Q: The target is a DUF1573 domain-containing protein from Bacteroidota, possibly just one domain of it: MKKLLFLASFLIGINVFAQAPETPVKFEATKHSFGQVPQSIPVTTTFSFTNTSDKPVIIETATAECGCTTPEYPKTPILKGQTGAIKVTYNAASPGKFTKNVHVKVASVQQPFLLTIDGEVVPKKSK

The starting design is a 77-residue minibinder: SEEFDRMRRRFFRDMRRRLRELRDELSEEDMRDIEELFRLLFAVRRRRGRYGEYTYDELRRILDRVIENYIEQRRAQ

Co-folded model of the target and the binder:
């Protein structure tokens, strides 16, 4: 059994993978660096995406690693060719460097999208 | 809640009636696609514990945008 032969048979008999949607959502960027941010001053960025499919898209949920990171996502369908955004706010409560992930589950897409923010929280002067 | 379930049933009834009234502008496939979209929208919200977050007016506005998008797509062909 050769992997190449299986791929050739699979492609010849069924062209489903060529017709299967690529991911129906294309993010403009999936990473954002805040650079240095002041402690306890929340910072926010948006991750813009386009519905590149021929059907409306629903964002099922966006999940952060911890309560320090708050994602917001559109609750209404994103129509064909329209754009949406995932808003991500980091509370900057803990000083030091950070890297935080947000997983975006799109309905009808099995694998979540990964969005990443990073930066460095600069401590407040002593009080 | 029972109040939200009554609103949801009313919304689907009203939506189906409106889609049938637009049959000269929407195909049978378009009407099925739109109904399936709203079934998915409610199912996703139920899975995520967000069932009951919509008002009738919010759902109606979403439906208006979806219908207009389908009609515009057909006119562009």
């Amino acid at each position: 059994m050769k992997k190449l032969l299986f791929l050739a048979s699979f492609l010849i008999g069924i062209n489903v993978f060529a017709q299967a949607p690529e991911t129906p959502v294309k993010f403009e960027a999936t990473k954002h660096s805040f650079g240095q941010v002041p402690q306890s001053i929340p910072v926010t960025t948006t991750f813009s995406f386009t519905n590149t499919s021929d059907k409306p898209v629903i964002i099922e949920t966006a999940t952060a690693e911890c309560g320090c990171t708050t994602p917001e996502y559109p609750k209404t369908p994103i129509l064909k060719g329209q754009t949406g955004a995932i808003k991500v706010t980091y509370n900057a409560a803990s000083p030091g460097k950070f890297t935080k992930n947000v997983h975006v589950k799109v309905a009808s897409v099995q694998q979540p999208f990964l969005l990443t923010i990073d930066g460095e929280v600069v401590p407040k002067k002593s009080k | 809640s029972e109040e939200f379930d009554r609103m949801r049933r009313r919304f689907f009834r009203d939506m189906r009636r409106r889609l049938r009234e637009l049959r000269d502008e929407l195909s049978e496939e378009d009407m099925r696609d739109i109904e399936e979209l709203f079934r998915l929208l409610f199912a996703v919200r139920r899975r995520r514990g967000r069932y009951g977050e919509y008002t009738y007016d919010e759902l109606r506005r979403i439906l208006d945008r979806v219908i207009e998008n389908y009609i515009e797509q057909r006119r562009a062909q």

Where do they meet?

A: Binder helices 2 and 3 and the loop between them cover a patch of target loops and strands. The binder's L37, L40, L41 and I62 lie against a nonpolar surface formed by the target's P56, I58, T76, P77 and A107. Nearby, binder V44, R47 and R48 gather around target E60, while binder D33 pairs with target K55. All structures and binding outcomes here are computed, not measured. Each variant is compared with the reference, the best design so far, which begins as the starting sequence.

Q: Binder L37, in helix 2, rests on the target's P56, I58 and P77. How does L37A alter recognition?

A: Predicted recognition worsens. Alanine still touches both prolines but no longer reaches I58. Small contacts shift elsewhere, but the likely cost is an underfilled nonpolar patch.

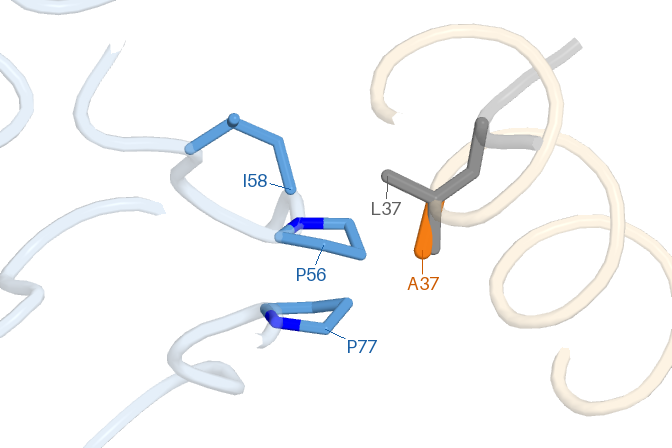
L37A beside the target's P56, I58 and P77, with the old side chain gray, the new one orange and target residues blue. Each close-up shows one of several predicted models, with close polar atoms joined by dashes; the description keeps to bonds found in a majority of the models.

Q: Is binding impaired by L37I, which puts an isomer in place of that same leucine?

A: Yes, severely, in the prediction. Isoleucine also keeps the target's P56 and P77 and loses I58. It is about as hydrophobic as leucine but branches closer to the backbone, so shape appears to matter here.

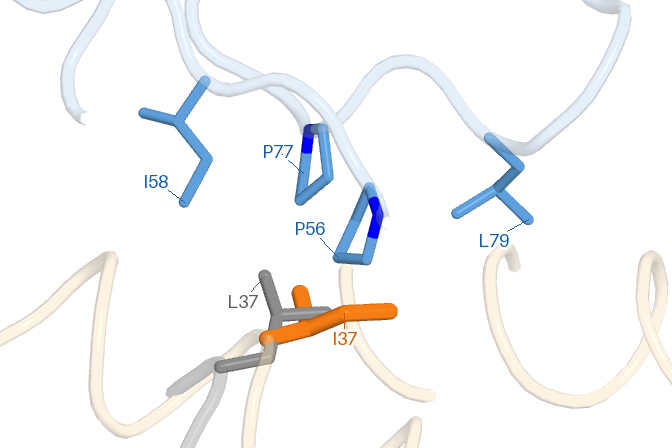
L37I with the target's P56, I58, P77 and L79.

Q: Binder N69, in helix 3, leans on target L79. Which binds more tightly, the N69D variant or the reference?

A: Neither; they are predicted to be about equivalent. Aspartate is similar in size and keeps the L79 contact, which suggests this spot can accommodate a negative charge. The reference stays.

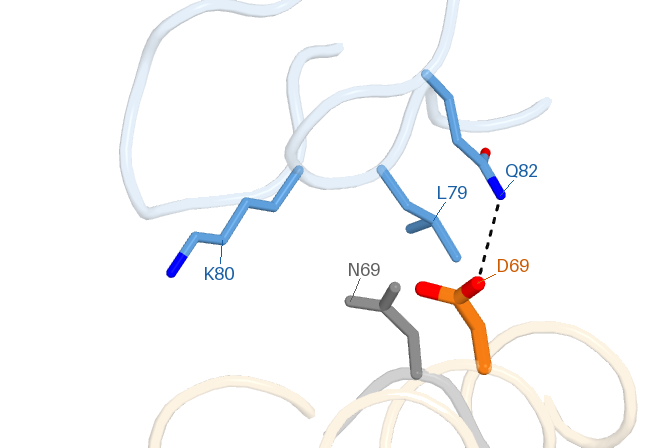
N69D near the target's L79, K80 and Q82.

Q: Binder L41 in helix 2 contacts target I58, and V66 in helix 3 only grazes target L79. Does L41Y/V66W leave binding intact?

A: No, predicted binding is greatly impaired, and the binder sits differently. Y41 now meets target P56, while W66 lies against the target's E60, Y73 and K75 and hydrogen-bonds to the I59 backbone. The added bulk may not fit the original arrangement, though neither substitution can be blamed individually.

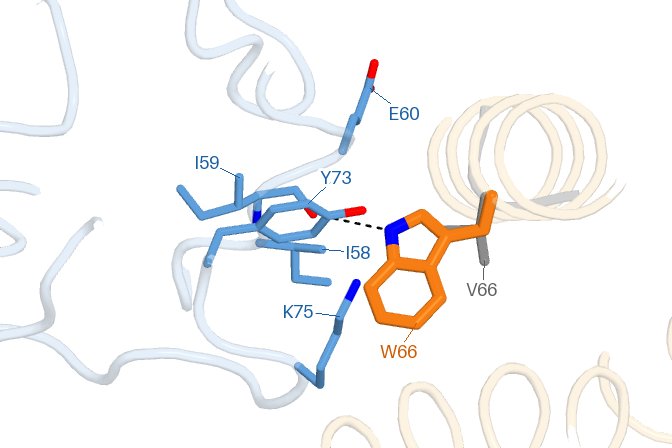
V66W, with the old binder laid onto the new pose, near the target's I59, E60, Y73 and K75.

Q: In helix 2, binder D33 forms a salt bridge with target K55, and R45 hydrogen-bonds to the backbone of target K75. What is D33W/R45I likely to do to binding?

A: Likely very little, by the prediction. W33 lies against K55, I45 has no lasting target contact, and binder R50 gains a hydrogen bond to the target's E60 backbone. Either the old polar links are dispensable or the new contacts offset their loss. The pair is not kept.

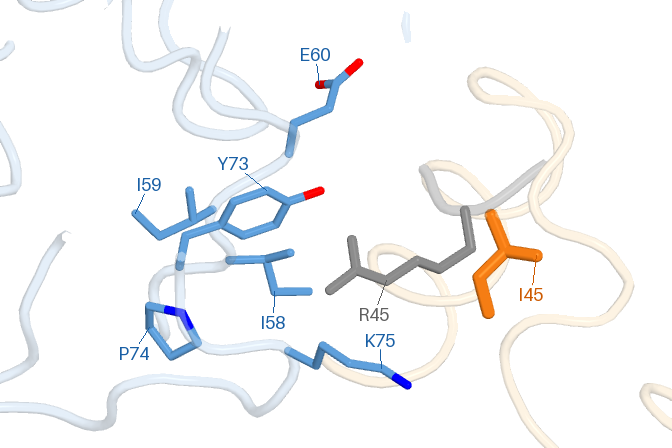
R45I near the target's I59, Y73, P74 and K75.

Q: Back at binder L37, which spans the target's P56, I58 and P77, how does L37Y alter recognition?

A: Modelled recognition worsens sharply. Tyrosine holds only P56. Its long, rigid ring probably cannot settle where leucine does, so a larger side chain ends up covering less of the patch.

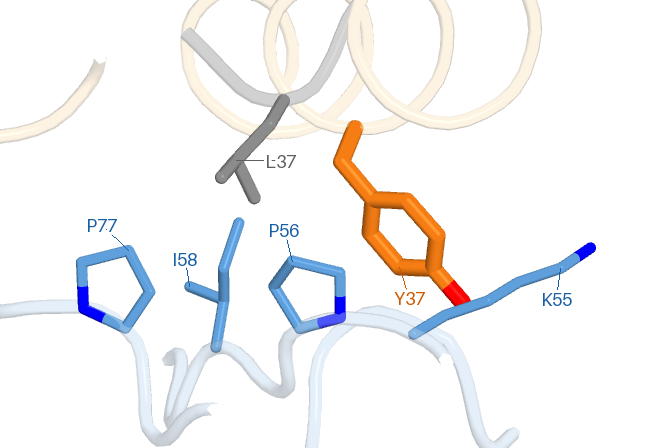
L37Y with the target's K55, P56, I58 and P77.

Q: Binder L40, a turn further along helix 2, touches the target's I58 and A107. Is binding impaired by L40F?

A: Yes, it is predicted to weaken. Phenylalanine keeps both partners, so its contacts alone don't explain the drop. Binder Y70 does lose target P56, and the ring may subtly change how the binder sits.

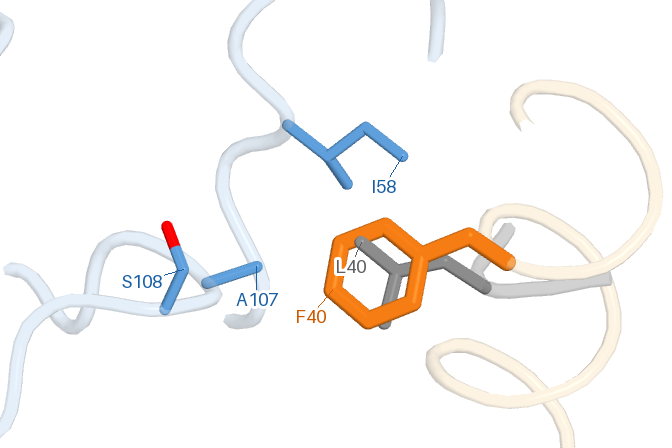
L40F beside the target's I58, A107 and S108.

Q: Binder V44, in helix 2, sits against target E60. Which binds more tightly, the V44K variant or the reference?

A: The reference, by a wide predicted margin. Lysine touches E60 without forming a salt bridge, while binder R47 loses its own bridge and R48 no longer packs there. A long, charged side chain seems to disturb neighbors that compact valine leaves in place.

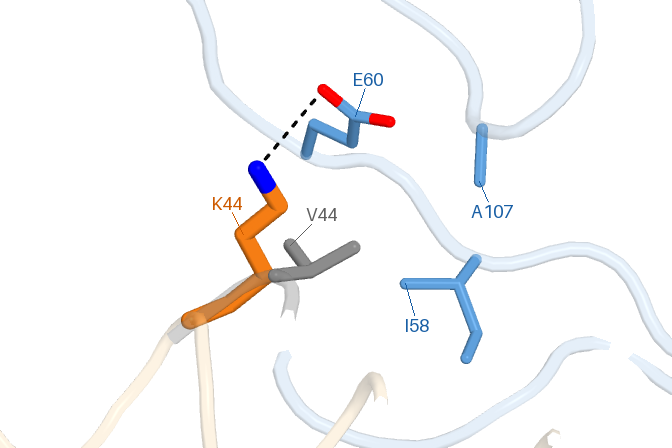
V44K among the target's I58, E60 and A107.

Q: Binder R50, in the loop, brushes the target's Y73 and K75, and V66 brushes target L79. Does R50M/V66M leave binding intact?

A: No, computed binding falls steeply. M50 has no stable target contact, M66 only skims the target's P56 and L79, and binder Y70 loses P56. Such light contacts hardly explain so large a drop, and the two substitutions cannot be separated.

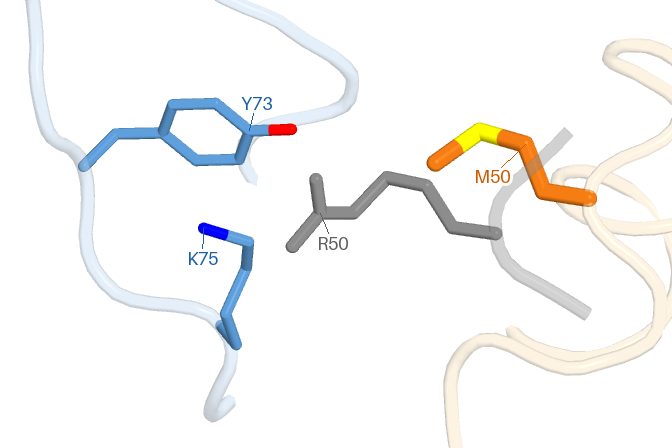
R50M near the target's Y73 and K75.

Q: Binder R65, in helix 3, has glancing contact with the target's T76 and L79. What is R65V likely to do?

A: Likely diminish binding, according to the prediction. Valine retains only a faint touch on L79. The interface changes little, so the cause is unclear, although valine's poor fit to helices could contribute.

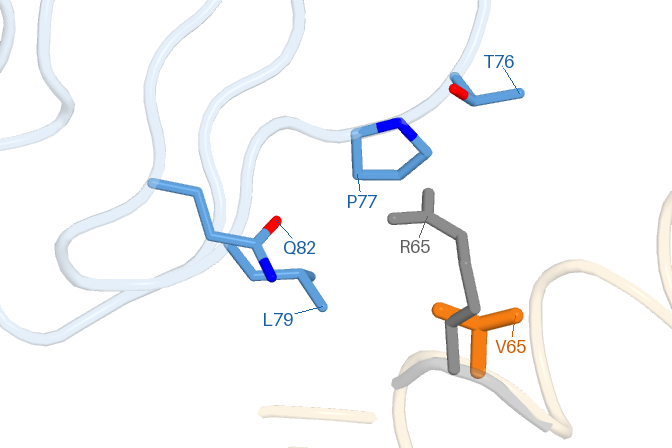
R65V near the target's T76, P77, L79 and Q82.

Q: Binder R47, in helix 2, makes a salt bridge with target E60. How does R47K alter recognition?

A: Predicted recognition improves. Lysine keeps the bridge and also packs against E60, while binder R45 gains a hydrogen bond to the target's I59 backbone. The slimmer side chain may fit more closely while supplying the same charge. R47K becomes the reference.

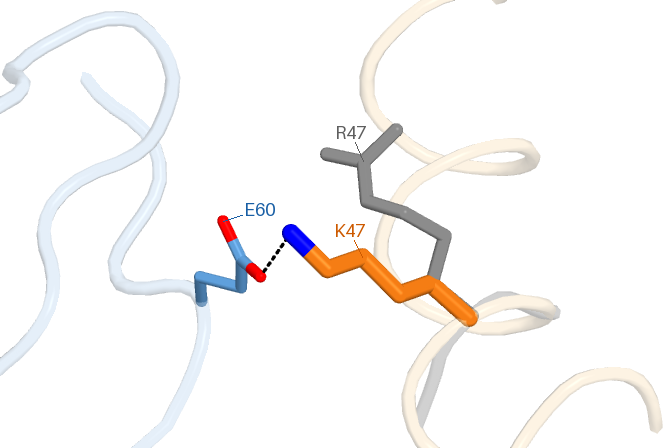
R47K beside target E60.

Q: Binder Y70, in helix 3, rests on target P56. Is binding impaired by Y70N?

A: No, it is predicted to be preserved. Asparagine lets go of the target, and binder R45 loses its backbone hydrogen bonds, but binder L41 picks up target P77 and V44 picks up target I58. The ring seems dispensable, perhaps because helix 2 compensates. The reference is unchanged.

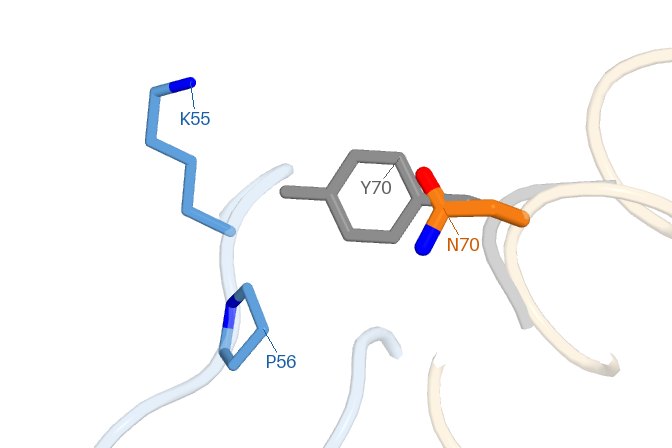
Y70N near the target's K55 and P56.

Q: Binder R48, in helix 2, lies on the target's E60 and T61 and forms a salt bridge with E60, while N69 touches target L79. Which binds more tightly, R48Q/N69E or the reference?

A: The reference is predicted to, by far. Q48 offers only a hydrogen bond to the E60 backbone, and E69 scarcely reaches L79. Both contacts thin out, and the binder becomes more negative, but this pair cannot show which change matters.

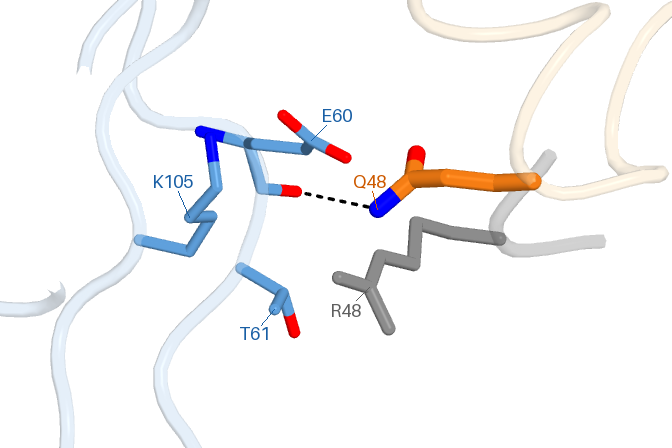
R48Q near the target's E60, T61 and K105.

Q: With binder V44 against target E60 and R65 just grazing target L79, does V44R/R65M leave binding intact?

A: No, modelled binding is badly impaired. R44 reaches the target's I58, E60 and K75 and hydrogen-bonds to the backbone at I59, P74 and K75, while M65 settles on L79. Yet binder L40 loses the target's I58 and A107. Arginine may win its polar contacts at the expense of nonpolar packing, though it is not tested alone.

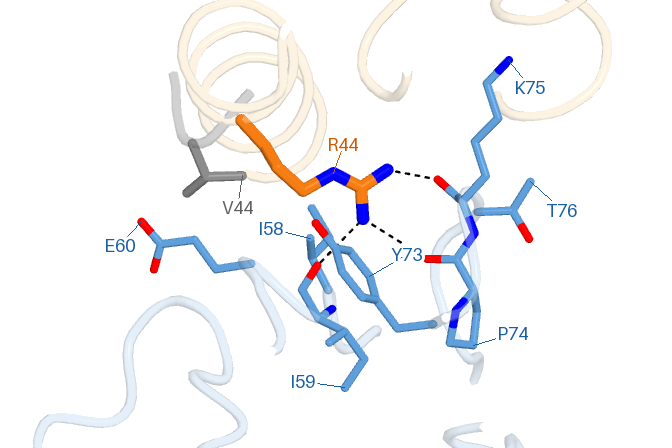
V44R with the target's I58, I59, E60, P74 and K75.

Q: Binder R45 hydrogen-bonds to the target backbone at I59 and K75, and Y54, in the loop, does so at K75. What is R45M/Y54F likely to do?

A: Likely enhance binding, the prediction says. M45 makes no persistent target contact, while F54 lies against the target's K75 and T76. Binder E53 also meets K75, and R50 gains a hydrogen bond to target T61. Giving up the backbone bonds may let the loop settle more snugly, but the credit belongs to the pair. Both join R47K in the new reference.

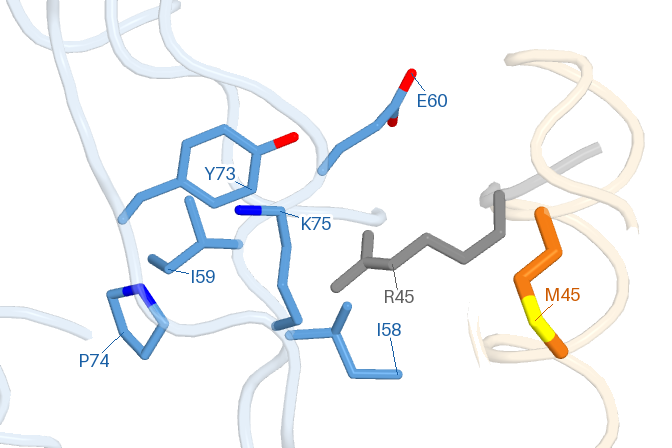
R45M near the target's I59, Y73, P74 and K75.

Q: Binder L37 still covers the target's P56, I58 and P77. How does L37Q alter recognition in this setting?

A: Recognition is predicted to become much worse. Glutamine keeps only P56, and binder R50 loses its bond to target T61. A polar amide is probably a poor match for a surface offering little to hydrogen-bond with.

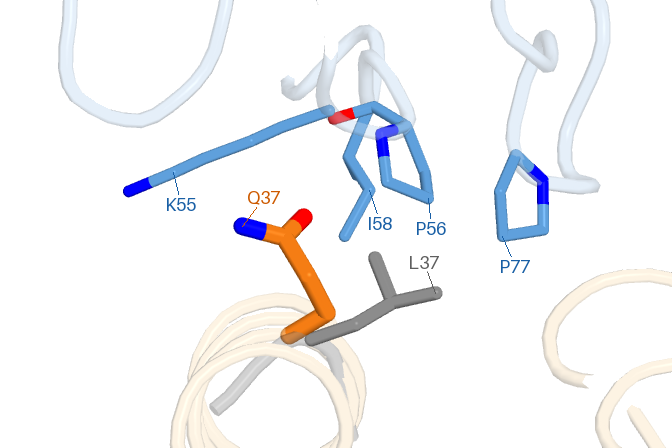
L37Q with the target's K55, P56, I58 and P77.

Q: Binder V44 touches target E60, and binder Q73, in helix 3, touches target K80. Is binding impaired by V44N/Q73A?

A: Yes, heavily, in the prediction. N44 stays on E60 and hydrogen-bonds to its backbone, while A73 falls out of contact. Binder L40 loses target A107, and K47 no longer packs on E60. Replacing valine again seems to unsettle its neighbors, but losing Q73 may also count.

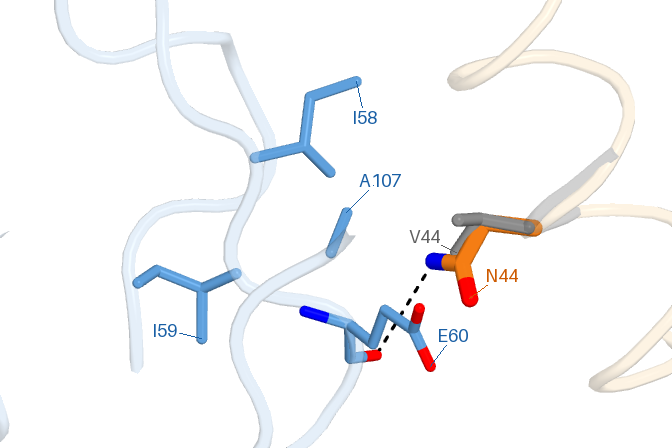
V44N among the target's I58, I59, E60 and A107.

Q: Binder L37 sits on the target's P56, I58 and P77, and F54 on its K75 and T76. Which binds more tightly, L37S/F54G or the reference?

A: The reference, with a large predicted lead. Serine misses I58, and glycine has no steady contact. The binder's D33, R50 and E53 lose their links to the target's K55, T61 and K75 respectively, and binder K47 comes close to the like charge of target K105. Stripping two nonpolar side chains plausibly loosens the whole interface, in unknown shares.

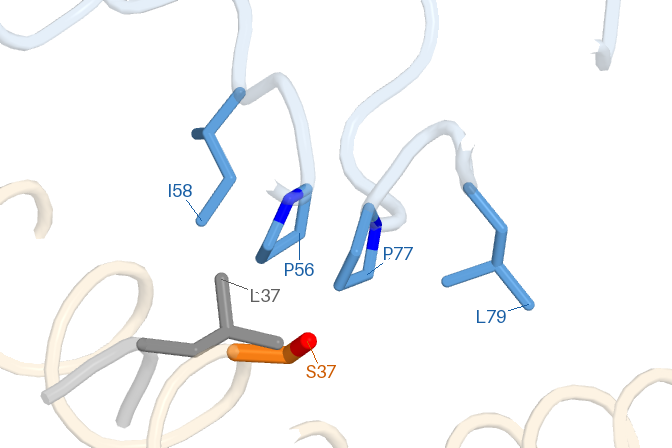
L37S with the target's P56, I58, P77 and L79.

Q: Binder R48 still contacts the target's E60 and T61, with a salt bridge to E60. Does R48N leave binding intact?

A: Yes, predicted binding is essentially untouched. Asparagine hydrogen-bonds to the E60 backbone, and binder V44 gains target I58, although binder R50 loses its bonds to E60 and T61 and nears the positive target K75. This salt bridge appears dispensable, so its loss alone is unlikely to explain R48Q/N69E. The reference stays.

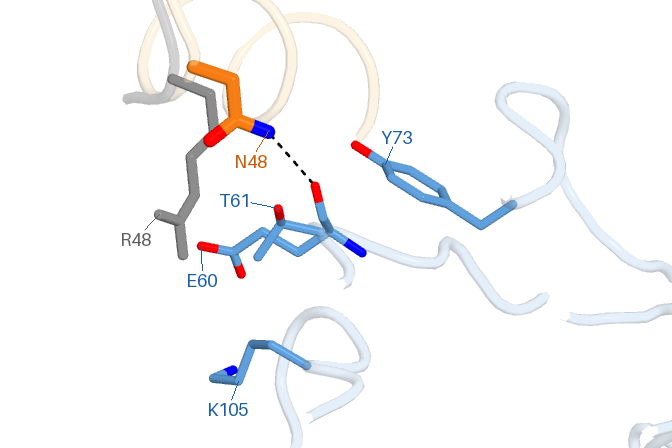
R48N near the target's E60, T61, Y73 and K105.

Q: Which design is best overall?

A: The one carrying R45M/R47K/Y54F, which is predicted to bind far better than the start, with a confidently modelled interface. Its sequence is: SEEFDRMRRRFFRDMRRRLRELRDELSEEDMRDIEELFRLLFAVMRKRGRYGEFTYDELRRILDRVIENYIEQRRAQ

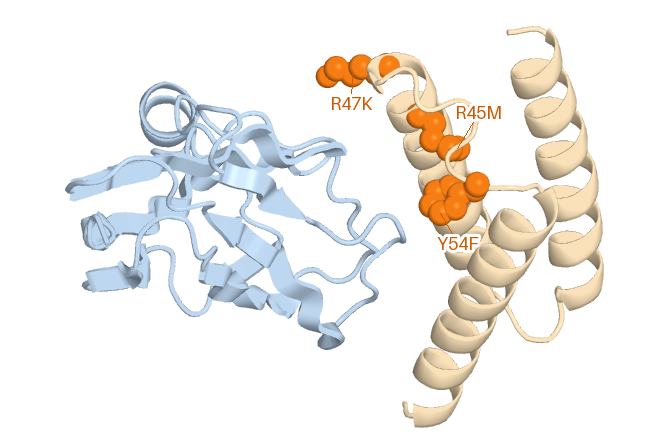
The whole final complex, with the target pale blue, the binder pale orange and the side chains that differ from the start as orange spheres.

Q: What does this target want from a binder?

A: The predictions favor closely fitted nonpolar side chains over the target's P56, I58, P77 and A107. Leucine at binder position 37 is the clearest preference, since every replacement loses I58 and fares worse. Leucine also beats phenylalanine at 40, while L41 and I62 round out the patch without being tested individually.

Around target E60, they favor compact valine at binder 44 and lysine at 47 for the salt bridge. Near the target's K75 and T76, they favor phenylalanine at 54 together with methionine at 45. Arginine is preferred to valine at 65, whereas binder positions 48, 69 and 70 tolerate asparagine, aspartate and asparagine respectively.

The predictions argue against reshaping position 37, putting aromatic bulk at 40 or at 41 and 66 together, and introducing long, charged side chains at 44. Extra hydrogen bonds appear to be a poor trade when they disturb the packing along helix 2.